# Designing a minibinder for 2-oxo-4-hydroxy-4-carboxy-5-ureidoimidazoline decarboxylase

The target is 2-oxo-4-hydroxy-4-carboxy-5-ureidoimidazoline decarboxylase.

Target sequence: MPAQTRAESPCPTLPGSLTPTTLERFNTDPAEDVERALLACLRSLRWARRLTDHRPYPDLDSLLAAADEAAYDLAPADLSEALAAEALPALPDGVYSAAHMALGAAHAAYESRFGHVFVICVDHTSPNEALNQVLTGIRSRLTNDPEEERVVAAEELRRLAGQRLASYVRDAGPQHSAAPPRGATSHI

Starting binder: MSEEEKEEILDELGEAVYKAAKKYVKENNPSPEEMKQILSYLKLNMKAGKQEKALEKLLKKVKE

Structure prediction before any mutation:
């Protein structure tokens, strides 16, 4: 009686083979896991599904370009939903008092005028420089016409989504992360 | 938007920051270093003359 063997055994013969890169994981992970990660970058199911459905990507730059193009192509209603899902950024530990007061007051004024939270993509800066950029940005953008501000906010959200996506794919460490990537429970 | 309308929007922001600073000082009795931070936020968001009056009022409350 001939033995029945599987043609596809999980064979450990792996000369020259290494663990998958973080992009390889993105390209091969289950769609629902990838969509969940993408929704943490930008709260739009249309955006998340478009990126998931167009896998695989040959490199990170191609993925980021596709993400930017997909965000640019979003309808105004999709963008409004994504903006409404944004939360205020958390301040660094140990800087609660006056910084939280100033940020809270400025954000309230912005939100009262435009109906959504202030969104800005801040590059590699110290916490104090980031706070100054946010406060200065609110002041300078508070006087925009609503249509102009909608365009600026959409551009900043698109940059944030790209920054978040790049961090997710480049960071090989958080395979064990049980918490959501953003929007963790506020201590306030 | 006219320059007058822009000025009014920024005055409202400055008043909002001042109001929040007043509440914070009353509730937290901030250190001298934290008072310097509060002043810097007022300077960013208020006209210079209003900054001086706001600081005087905040410092008076701390002493009382």
């Amino acid at each position: 009686m001939p033995a029945q063997t599987r043609a596809e055994s999980p064979c450990p013969t792996l000369p020259g083979s290494l663990t998958p890169t973080t992009l390889e994981r993105f390209n091969t992970d289950p769609a629902e896991d990838v969509e969940r990660a993408l929704l943490a970058c930008l709260r739009s199911l249309r955006w998340a599904r478009r990126l998931t459905d167009h896998r695989p990507y040959p490199d990170l730059d191609s993925l980021l370009a596709a993400a930017d193009e997909a965000a640019y192509d979003l309808a105004p209603a999709d963008l409004s939903e994504a903006l409404a899902a944004e939360a205020l950024p958390a301040l660094p530990d140990g800087v609660y008092s006056a910084a939280h007061m100033a940020l809270g007051a400025a954000h309230a004024a912005y939100e009262s005028r435009f109906g959504h939270v202030f969104v800005i993509c801040v590059d590699h800066t110290s916490p104090n420089e980031a706070l100054n950029q946010v406060l200065t940005g609110i002041r300078s953008r508070l006087t925009n016409d609503p249509e102009e501000e909608r365009v600026v906010a959409a551009e900043e959200l698109r940059r944030l989504a790209g920054q978040r996506l790049a961090s997710y794919v480049r960071d090989a460490g958080p395979q064990h992360s049980a918490a959501p990537p953003r929007g963790a429970t506020s201590h306030i | 938007m006219s320059e007058e309308e822009k000025e009014e929007i920024l005055d409202e922001l400055g008043e909002a920051v001042y109001k929040a600073a007043k509440k914070y000082v009353k509730e937290n009795n901030p250190s001298p270093e934290e008072m310097k931070q509060i002043l810097s936020y007022l300077k960013l968001n208020m006209k210079a003359g209003k900054q001086e009056k706001a600081l005087e009022k905040l410092l008076k409350k701390v002493k009382e």

Every structure and outcome here comes from a computational prediction, and no binding was measured.

## 1. A21L and Y41E

The first step makes two substitutions in the binder. A21, in helix 1, touches the target's M101, while Y41, in helix 2, lies against the target's A98, A99, A102, L131 and L135.

The pair comes out behind the starting design in the prediction. The binder shifts, L21 finds no lasting partner, and E41 only grazes the target's V95, Y96 and A99. A charged glutamate probably suits this nonpolar patch poorly, but the larger residue at 21 may share the blame. Neither substitution is kept.

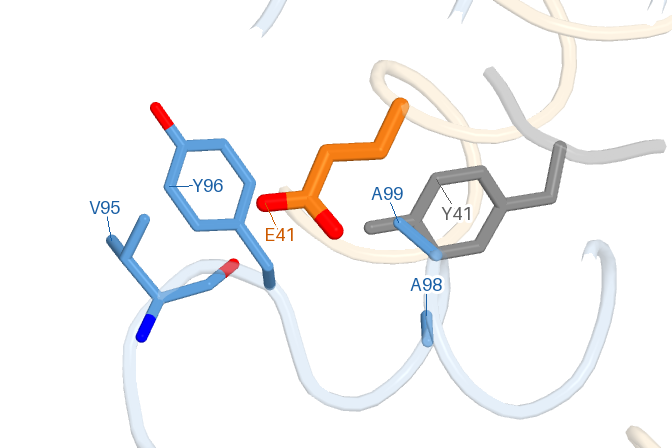
Y41E near target V95, Y96, A98 and A99, with the old binder laid onto the new pose; the old side chain is gray, the new one orange and the target's residues blue. The close-ups each come from a single predicted structure, whose polar contacts are dashed; only those that persist from model to model count as bonds in the text.

## 2. V17M

The binder's V17, in helix 1, makes only glancing contact with the target's M101 and A105.

With methionine here, the binder is predicted to bind more tightly. M17 rests against the target's A102 and A105. Small alanines leave room on a helix surface, and a long, flexible side chain probably fills space that valine cannot reach. V17M enters the working design.

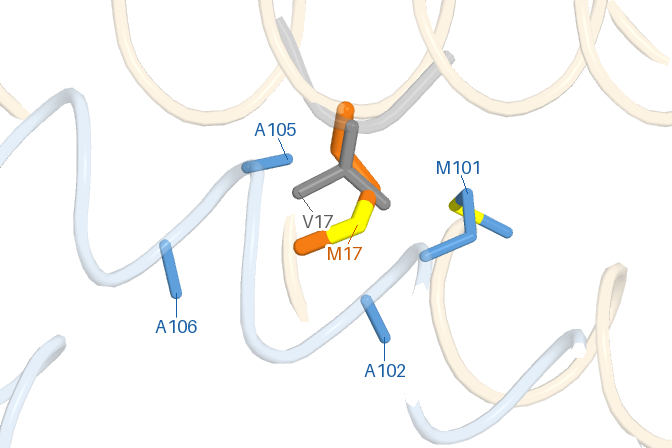
V17M beside target M101, A102, A105 and A106.

## 3. Y41F

This substitution removes the hydroxyl from the binder's Y41, which in the working design contacts the target's A98, A99, A102 and L135.

The variant scores below the working design. F41 sits against the target's Y96 and A99, away from A102 and L135, and the binder's I9, M17 and I38 also lose contacts. The hydroxyl may help position the ring, although no hydrogen bond from it is evident. Tyrosine stays.

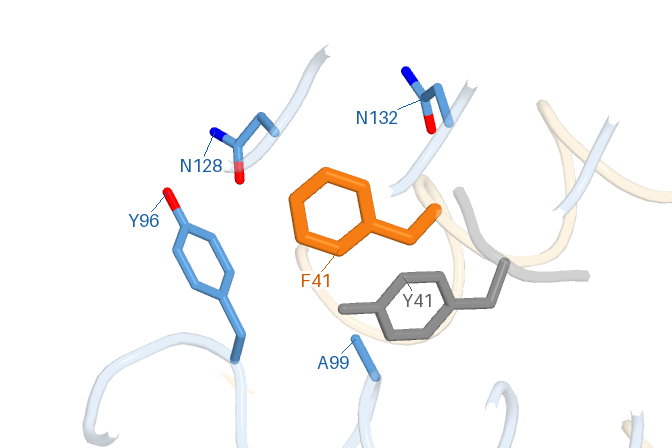
Y41F with target Y96, A99, N128 and N132, the old binder laid onto the new pose.

## 4. I9M

The binder's I9, in helix 1, meets the target's R113, L142 and T143. This step trades its branched side chain for an unbranched one.

The substitution is predicted to diminish binding and is dropped. M9 has the same partners, but contacts rearrange elsewhere. The binder's M17, for example, gains the target's L135 and loses A105, while binder I38 leaves target M101. The stiffer isoleucine may hold the helix in a better position, though the local contacts do not explain the result.

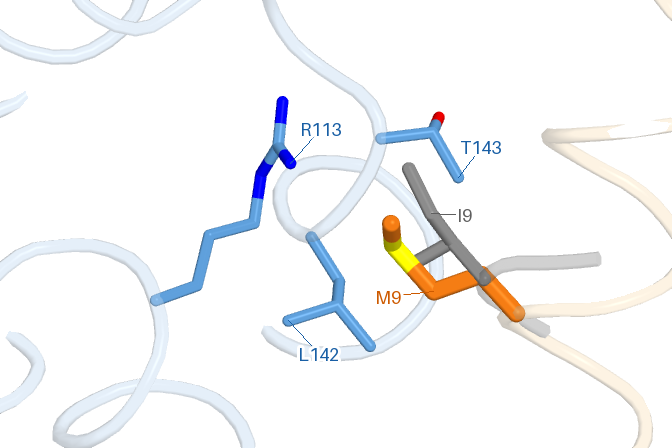
I9M among target R113, L142 and T143.

## 5. Y24R

Y24, in the binder's helix 1, covers the target's S97, A98 and M101 and forms a hydrogen bond to the backbone of A98.

Arginine comes out behind in the prediction. R24 touches the target's Y96 and hydrogen-bonds to its backbone, giving up the tyrosine's partners. A replacement hydrogen bond apparently cannot make up for a broad ring lying across the start of this target helix. Y24 is retained.

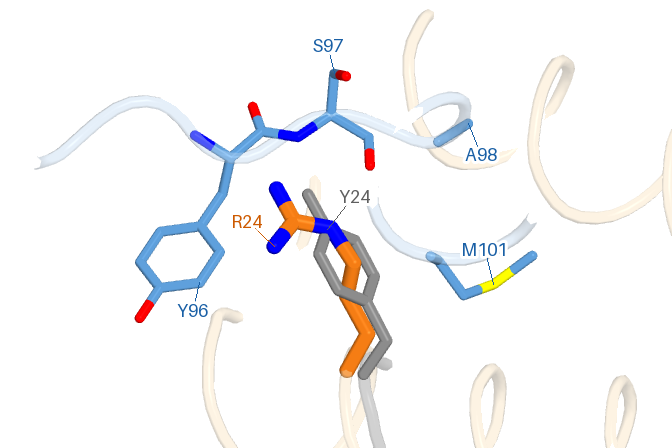
Y24R near target Y96, S97, A98 and M101.

## 6. M17S

The binder's M17, which reaches the target's A102 and A105, becomes a short, polar serine.

This variant is predicted to bind more weakly, so methionine remains. S17 just brushes the target's A105, while binder L13 loses target R139 and binder I38 loses target M101. Taken with valine, the result suggests that position 17 needs enough nonpolar length to bridge the gap.

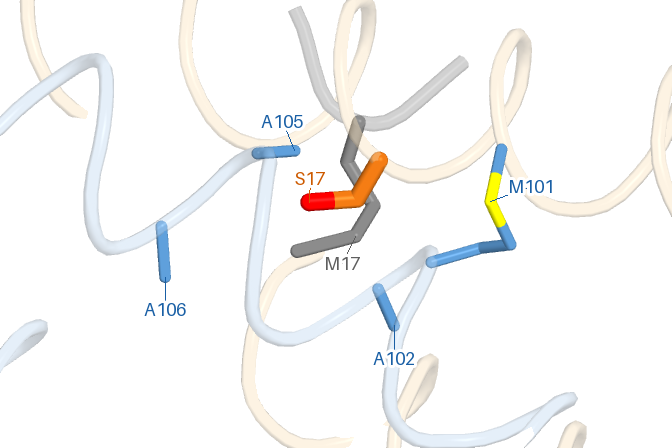
M17S beside target M101, A102, A105 and A106.

## 7. L55A

L55 sits in the binder's helix 3 and has no persistent contact with the target.

The alanine variant scores above the working design and replaces it. A55 also stays clear of the target, and the only contact change is that the binder's M1 leaves the target's T143. The contacts do not explain the gain, which might arise from how the binder's own helices fit together.

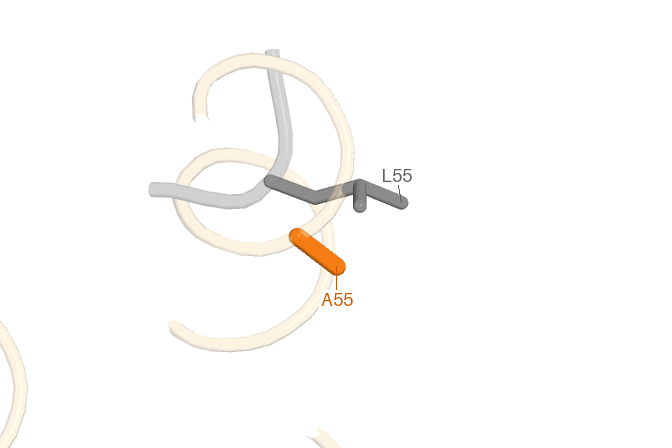
L55A, with no target residue close enough to be drawn.

## 8. I38V

The binder's I38, in helix 2, leans on the target's A98 and M101. Valine shortens it by one carbon.

The prediction puts the two designs about level. V38 keeps M101 and lets go of A98, so a slightly smaller branched, nonpolar residue seems sufficient. With no clear gain, the working design keeps I38.

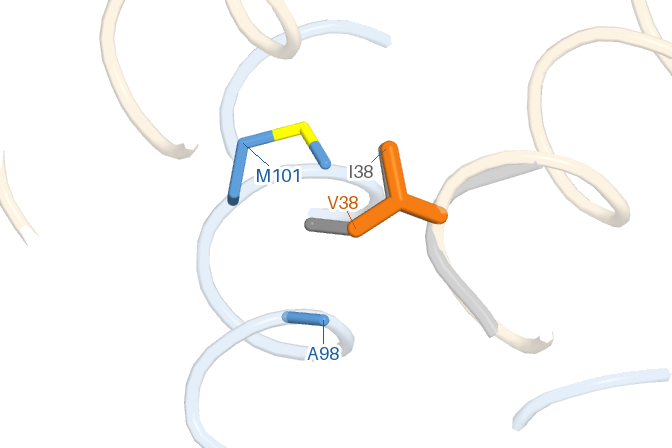
I38V next to target A98 and M101.

## 9. E34M

E34, in the binder's helix 2, touches the target's A98 and hydrogen-bonds to its backbone.

Methionine is predicted to diminish binding. M34 contacts the target's S97 and A98, but the hydrogen bond is gone. Backbone NH groups at the start of a helix often lack partners, and glutamate can plausibly satisfy one far better than methionine can. E34 stays.

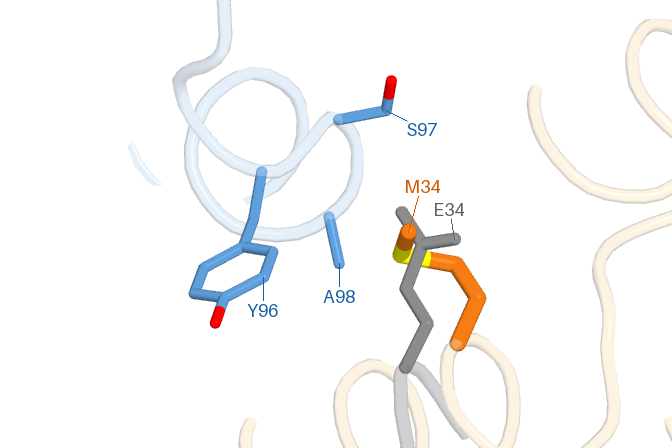
E34M near target Y96, S97 and A98.

## 10. L13M

The binder's L13, in helix 1, nestles among the target's A106, R139 and L142.

Methionine scores about the same as leucine and is not adopted. M13 keeps these partners and extends to the target's A109 and I138, while the binder's N45 gains a hydrogen bond involving the backbone with target R139. Either nonpolar side chain appears to fit, and a wider set of contacts need not improve the prediction.

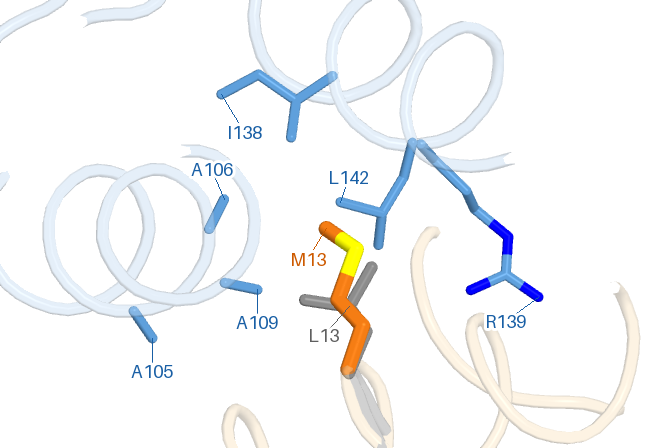
L13M among target A105, A106, A109, I138, R139 and L142.

## 11. L13Q and Y41E

This step places polar residues in two binder helices at once. L13 contacts the target's A106, R139 and L142, and Y41 covers the target's A98, A99, A102, L131 and L135.

The variant falls far behind in the prediction and is discarded. It has no reliable placement on the target, so new contacts cannot be assigned. Losing nonpolar packing from both helices is a likely cause, but the share of each substitution is unknown.

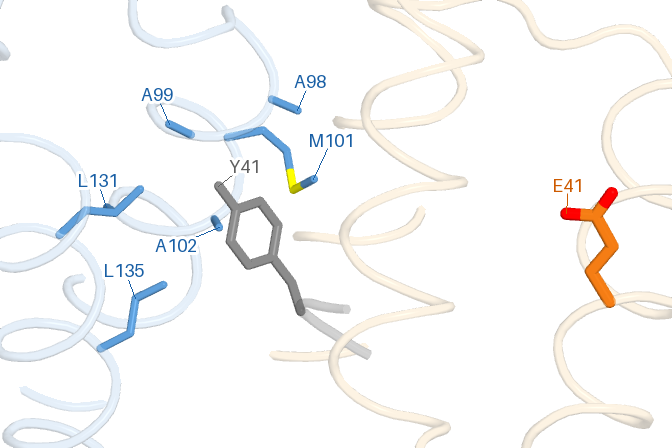
Y41E with target A98, A99, M101, A102, L131 and L135, the variant laid onto the earlier design's pose.

## 12. L10F

L10, in the binder's helix 1, rests against the target's R139 and T143.

Phenylalanine scores below leucine, which is retained. F10 touches the same residues. Elsewhere, binder M1 and Q37 pick up target T143 and Y96, respectively, and binder L44 loses target L135. The bulkier ring may nudge the binder without finding new surface of its own, but the contacts offer no clear cause.

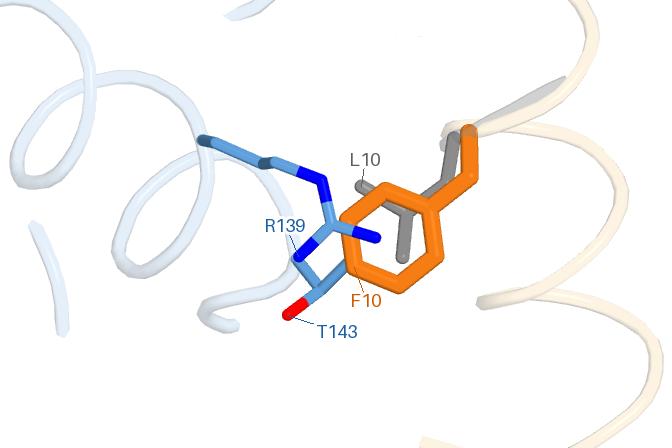
L10F against target R139 and T143.

## 13. Y41W

The binder's Y41, spanning the target's A98, A99, A102, L131 and L135, is exchanged for the larger tryptophan.

The resulting design is predicted to bind more weakly and is set aside. W41 keeps all these partners and adds the target's M101, while the binder's L44 comes away from target L135. Since phenylalanine also falls behind, an aromatic ring alone seems insufficient. The site probably favors tyrosine's particular size and polar tip.

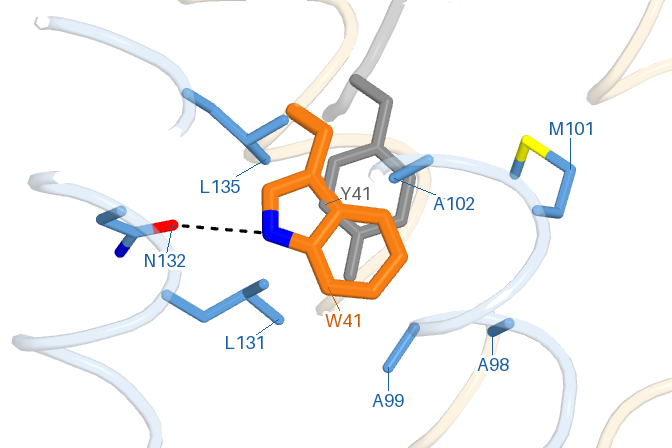
Y41W among target A98, A99, M101, A102, L131, N132 and L135.

## 14. I38H

Histidine replaces the binder's I38, which contacts the target's A98 and M101.

This step scores far below the working design and is not carried forward. H38 leaves M101 and lies against the target's Y96, S97 and A98, hydrogen-bonding to the S97 backbone. Binder Y24 loses its hydrogen bond to target A98, binder Y41 loses contact with that alanine, and binder M17 leaves target A105. Unlike the compact valine, a polar ring seems to upset the packing around it.

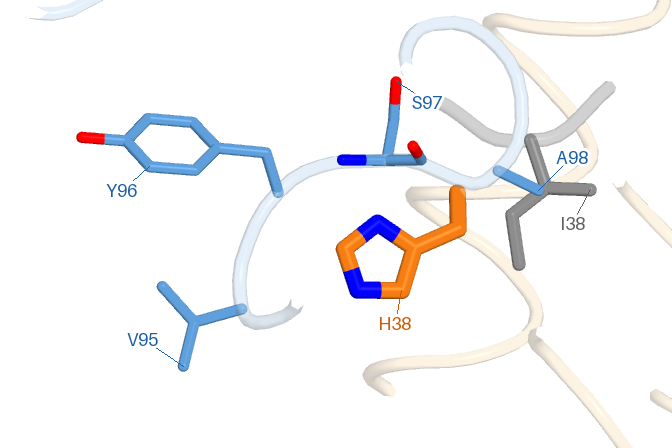
I38H with target V95, Y96, S97 and A98, the old binder laid onto the new pose.

## 15. Y24A

This step trims the binder's Y24 to alanine, removing the ring that contacts the target's S97, A98 and M101 and the hydroxyl beside the A98 backbone.

The design is predicted to bind much more weakly, so tyrosine stays. A24 still touches A98 and M101, but the S97 contact and the hydrogen bond disappear. The binder's M17, I38 and Y41 also lose contacts, and new ones elsewhere do not compensate. As with arginine, the likely problem is the loss of a ring that both covers this surface and bonds to it.

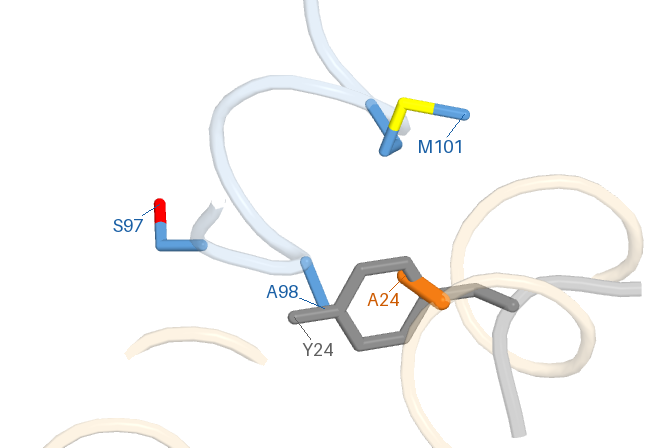
Y24A near target S97, A98 and M101.

## 16. E34R

The binder's E34, which touches the target's A98 and hydrogen-bonds to its backbone, becomes a positively charged arginine.

The variant comes out far behind in the prediction and is dropped. R34 still touches A98, but neither it nor the binder's Y24 bonds to that backbone. Arginine cannot accept a hydrogen bond from a backbone NH, and positive charge is generally unfavorable at the start of a helix. That may be why it fares worse than neutral methionine.

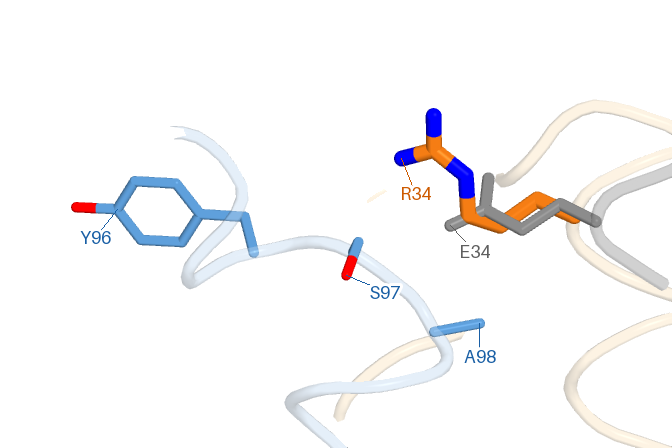
E34R near target Y96, S97 and A98.

## 17. Y24L and Y41E

Both of these binder tyrosines change together. Y24 contacts the target's S97, A98 and M101 and bonds to the A98 backbone, while Y41 lies over the target's A98, A99, A102, L131 and L135.

The pair is predicted to diminish binding sharply, and no dependable binding position emerges. Removing both rings probably strips away too much of the packing around target A98, though the two effects cannot be separated. The working design is unchanged.

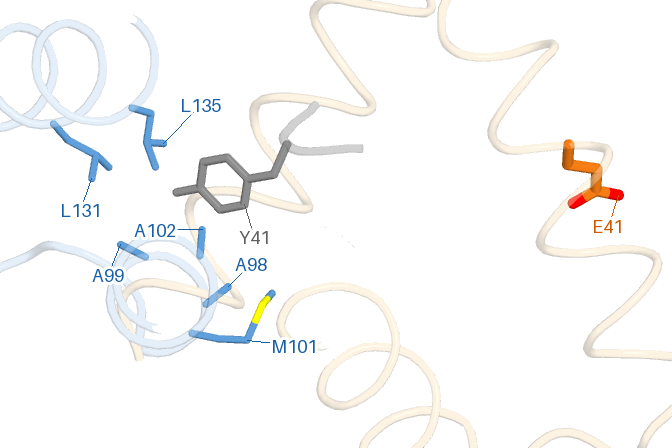
Y41E with target A98, A99, M101, A102, L131 and L135, the variant laid onto the earlier design's pose.

## 18. L44F and N45H

These substitutions are neighbors in the binder's helix 2. L44 touches the target's L135 and has a hydrogen bond involving the backbone with target R139, which the binder's N45 only skims.

Together they are predicted to boost binding, and both join the working design. F44 lies against the target's T136 and R139, H45 still only skims R139, and the binder's M1 regains target T143. A flat ring may fit well along the arginine side chain, but neither substitution is tested alone, so the credit belongs to the pair.

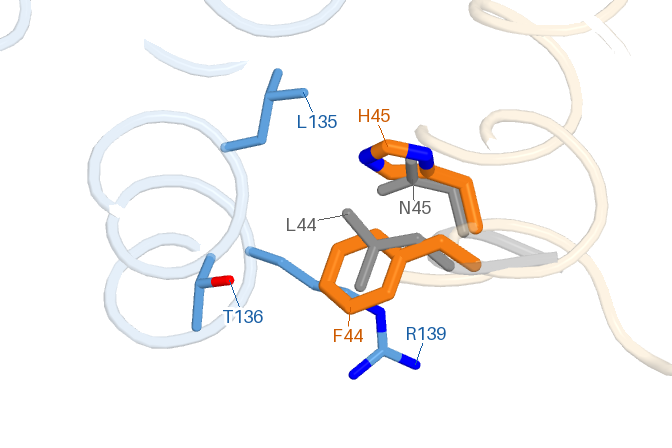
L44F and N45H beside target L135, T136 and R139.

## The final design

The best design overall carries V17M, L44F, N45H and L55A. It scores far above the starting binder, and its interface is predicted with confidence.

Final binder: MSEEEKEEILDELGEAMYKAAKKYVKENNPSPEEMKQILSYLKFHMKAGKQEKAAEKLLKKVKE

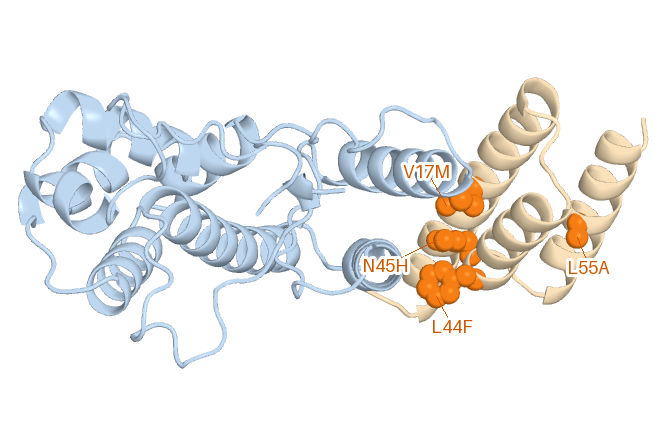
The whole final complex, with the target in pale blue, the binder in pale orange and the side chains that differ from the start as orange spheres.

## What this target wants from a binder

The predictions favor a largely nonpolar face on binder helices 1 and 2, with well-placed hydrogen bonds at one end. Around the target's A98 and M101, they favor binder Y24 and E34, both bonded to the A98 backbone, and a branched, nonpolar residue at 38, either isoleucine or valine.

In the middle, tyrosine is preferred at binder position 41, over the target's A99, A102 and L135. Position 17 does best with methionine's long reach toward the target's A102 and A105.

Toward the target's R139, L142 and T143, the predictions favor binder I9, L10 and either leucine or methionine at 13. The binder's F44 and H45 are favored as a pair, and A55 is favored away from the interface for reasons that remain unclear.

The predictions argue most strongly against alanine at binder position 24, arginine at 34 and histidine at 38. They also disfavor a short polar residue at 17, methionine at 9, and phenylalanine or tryptophan at 41. Every variant with glutamate at 41 falls behind, although it is never tested alone. Extra bulk is no general remedy, since the larger rings at 10 and 41 keep their contacts and still score lower.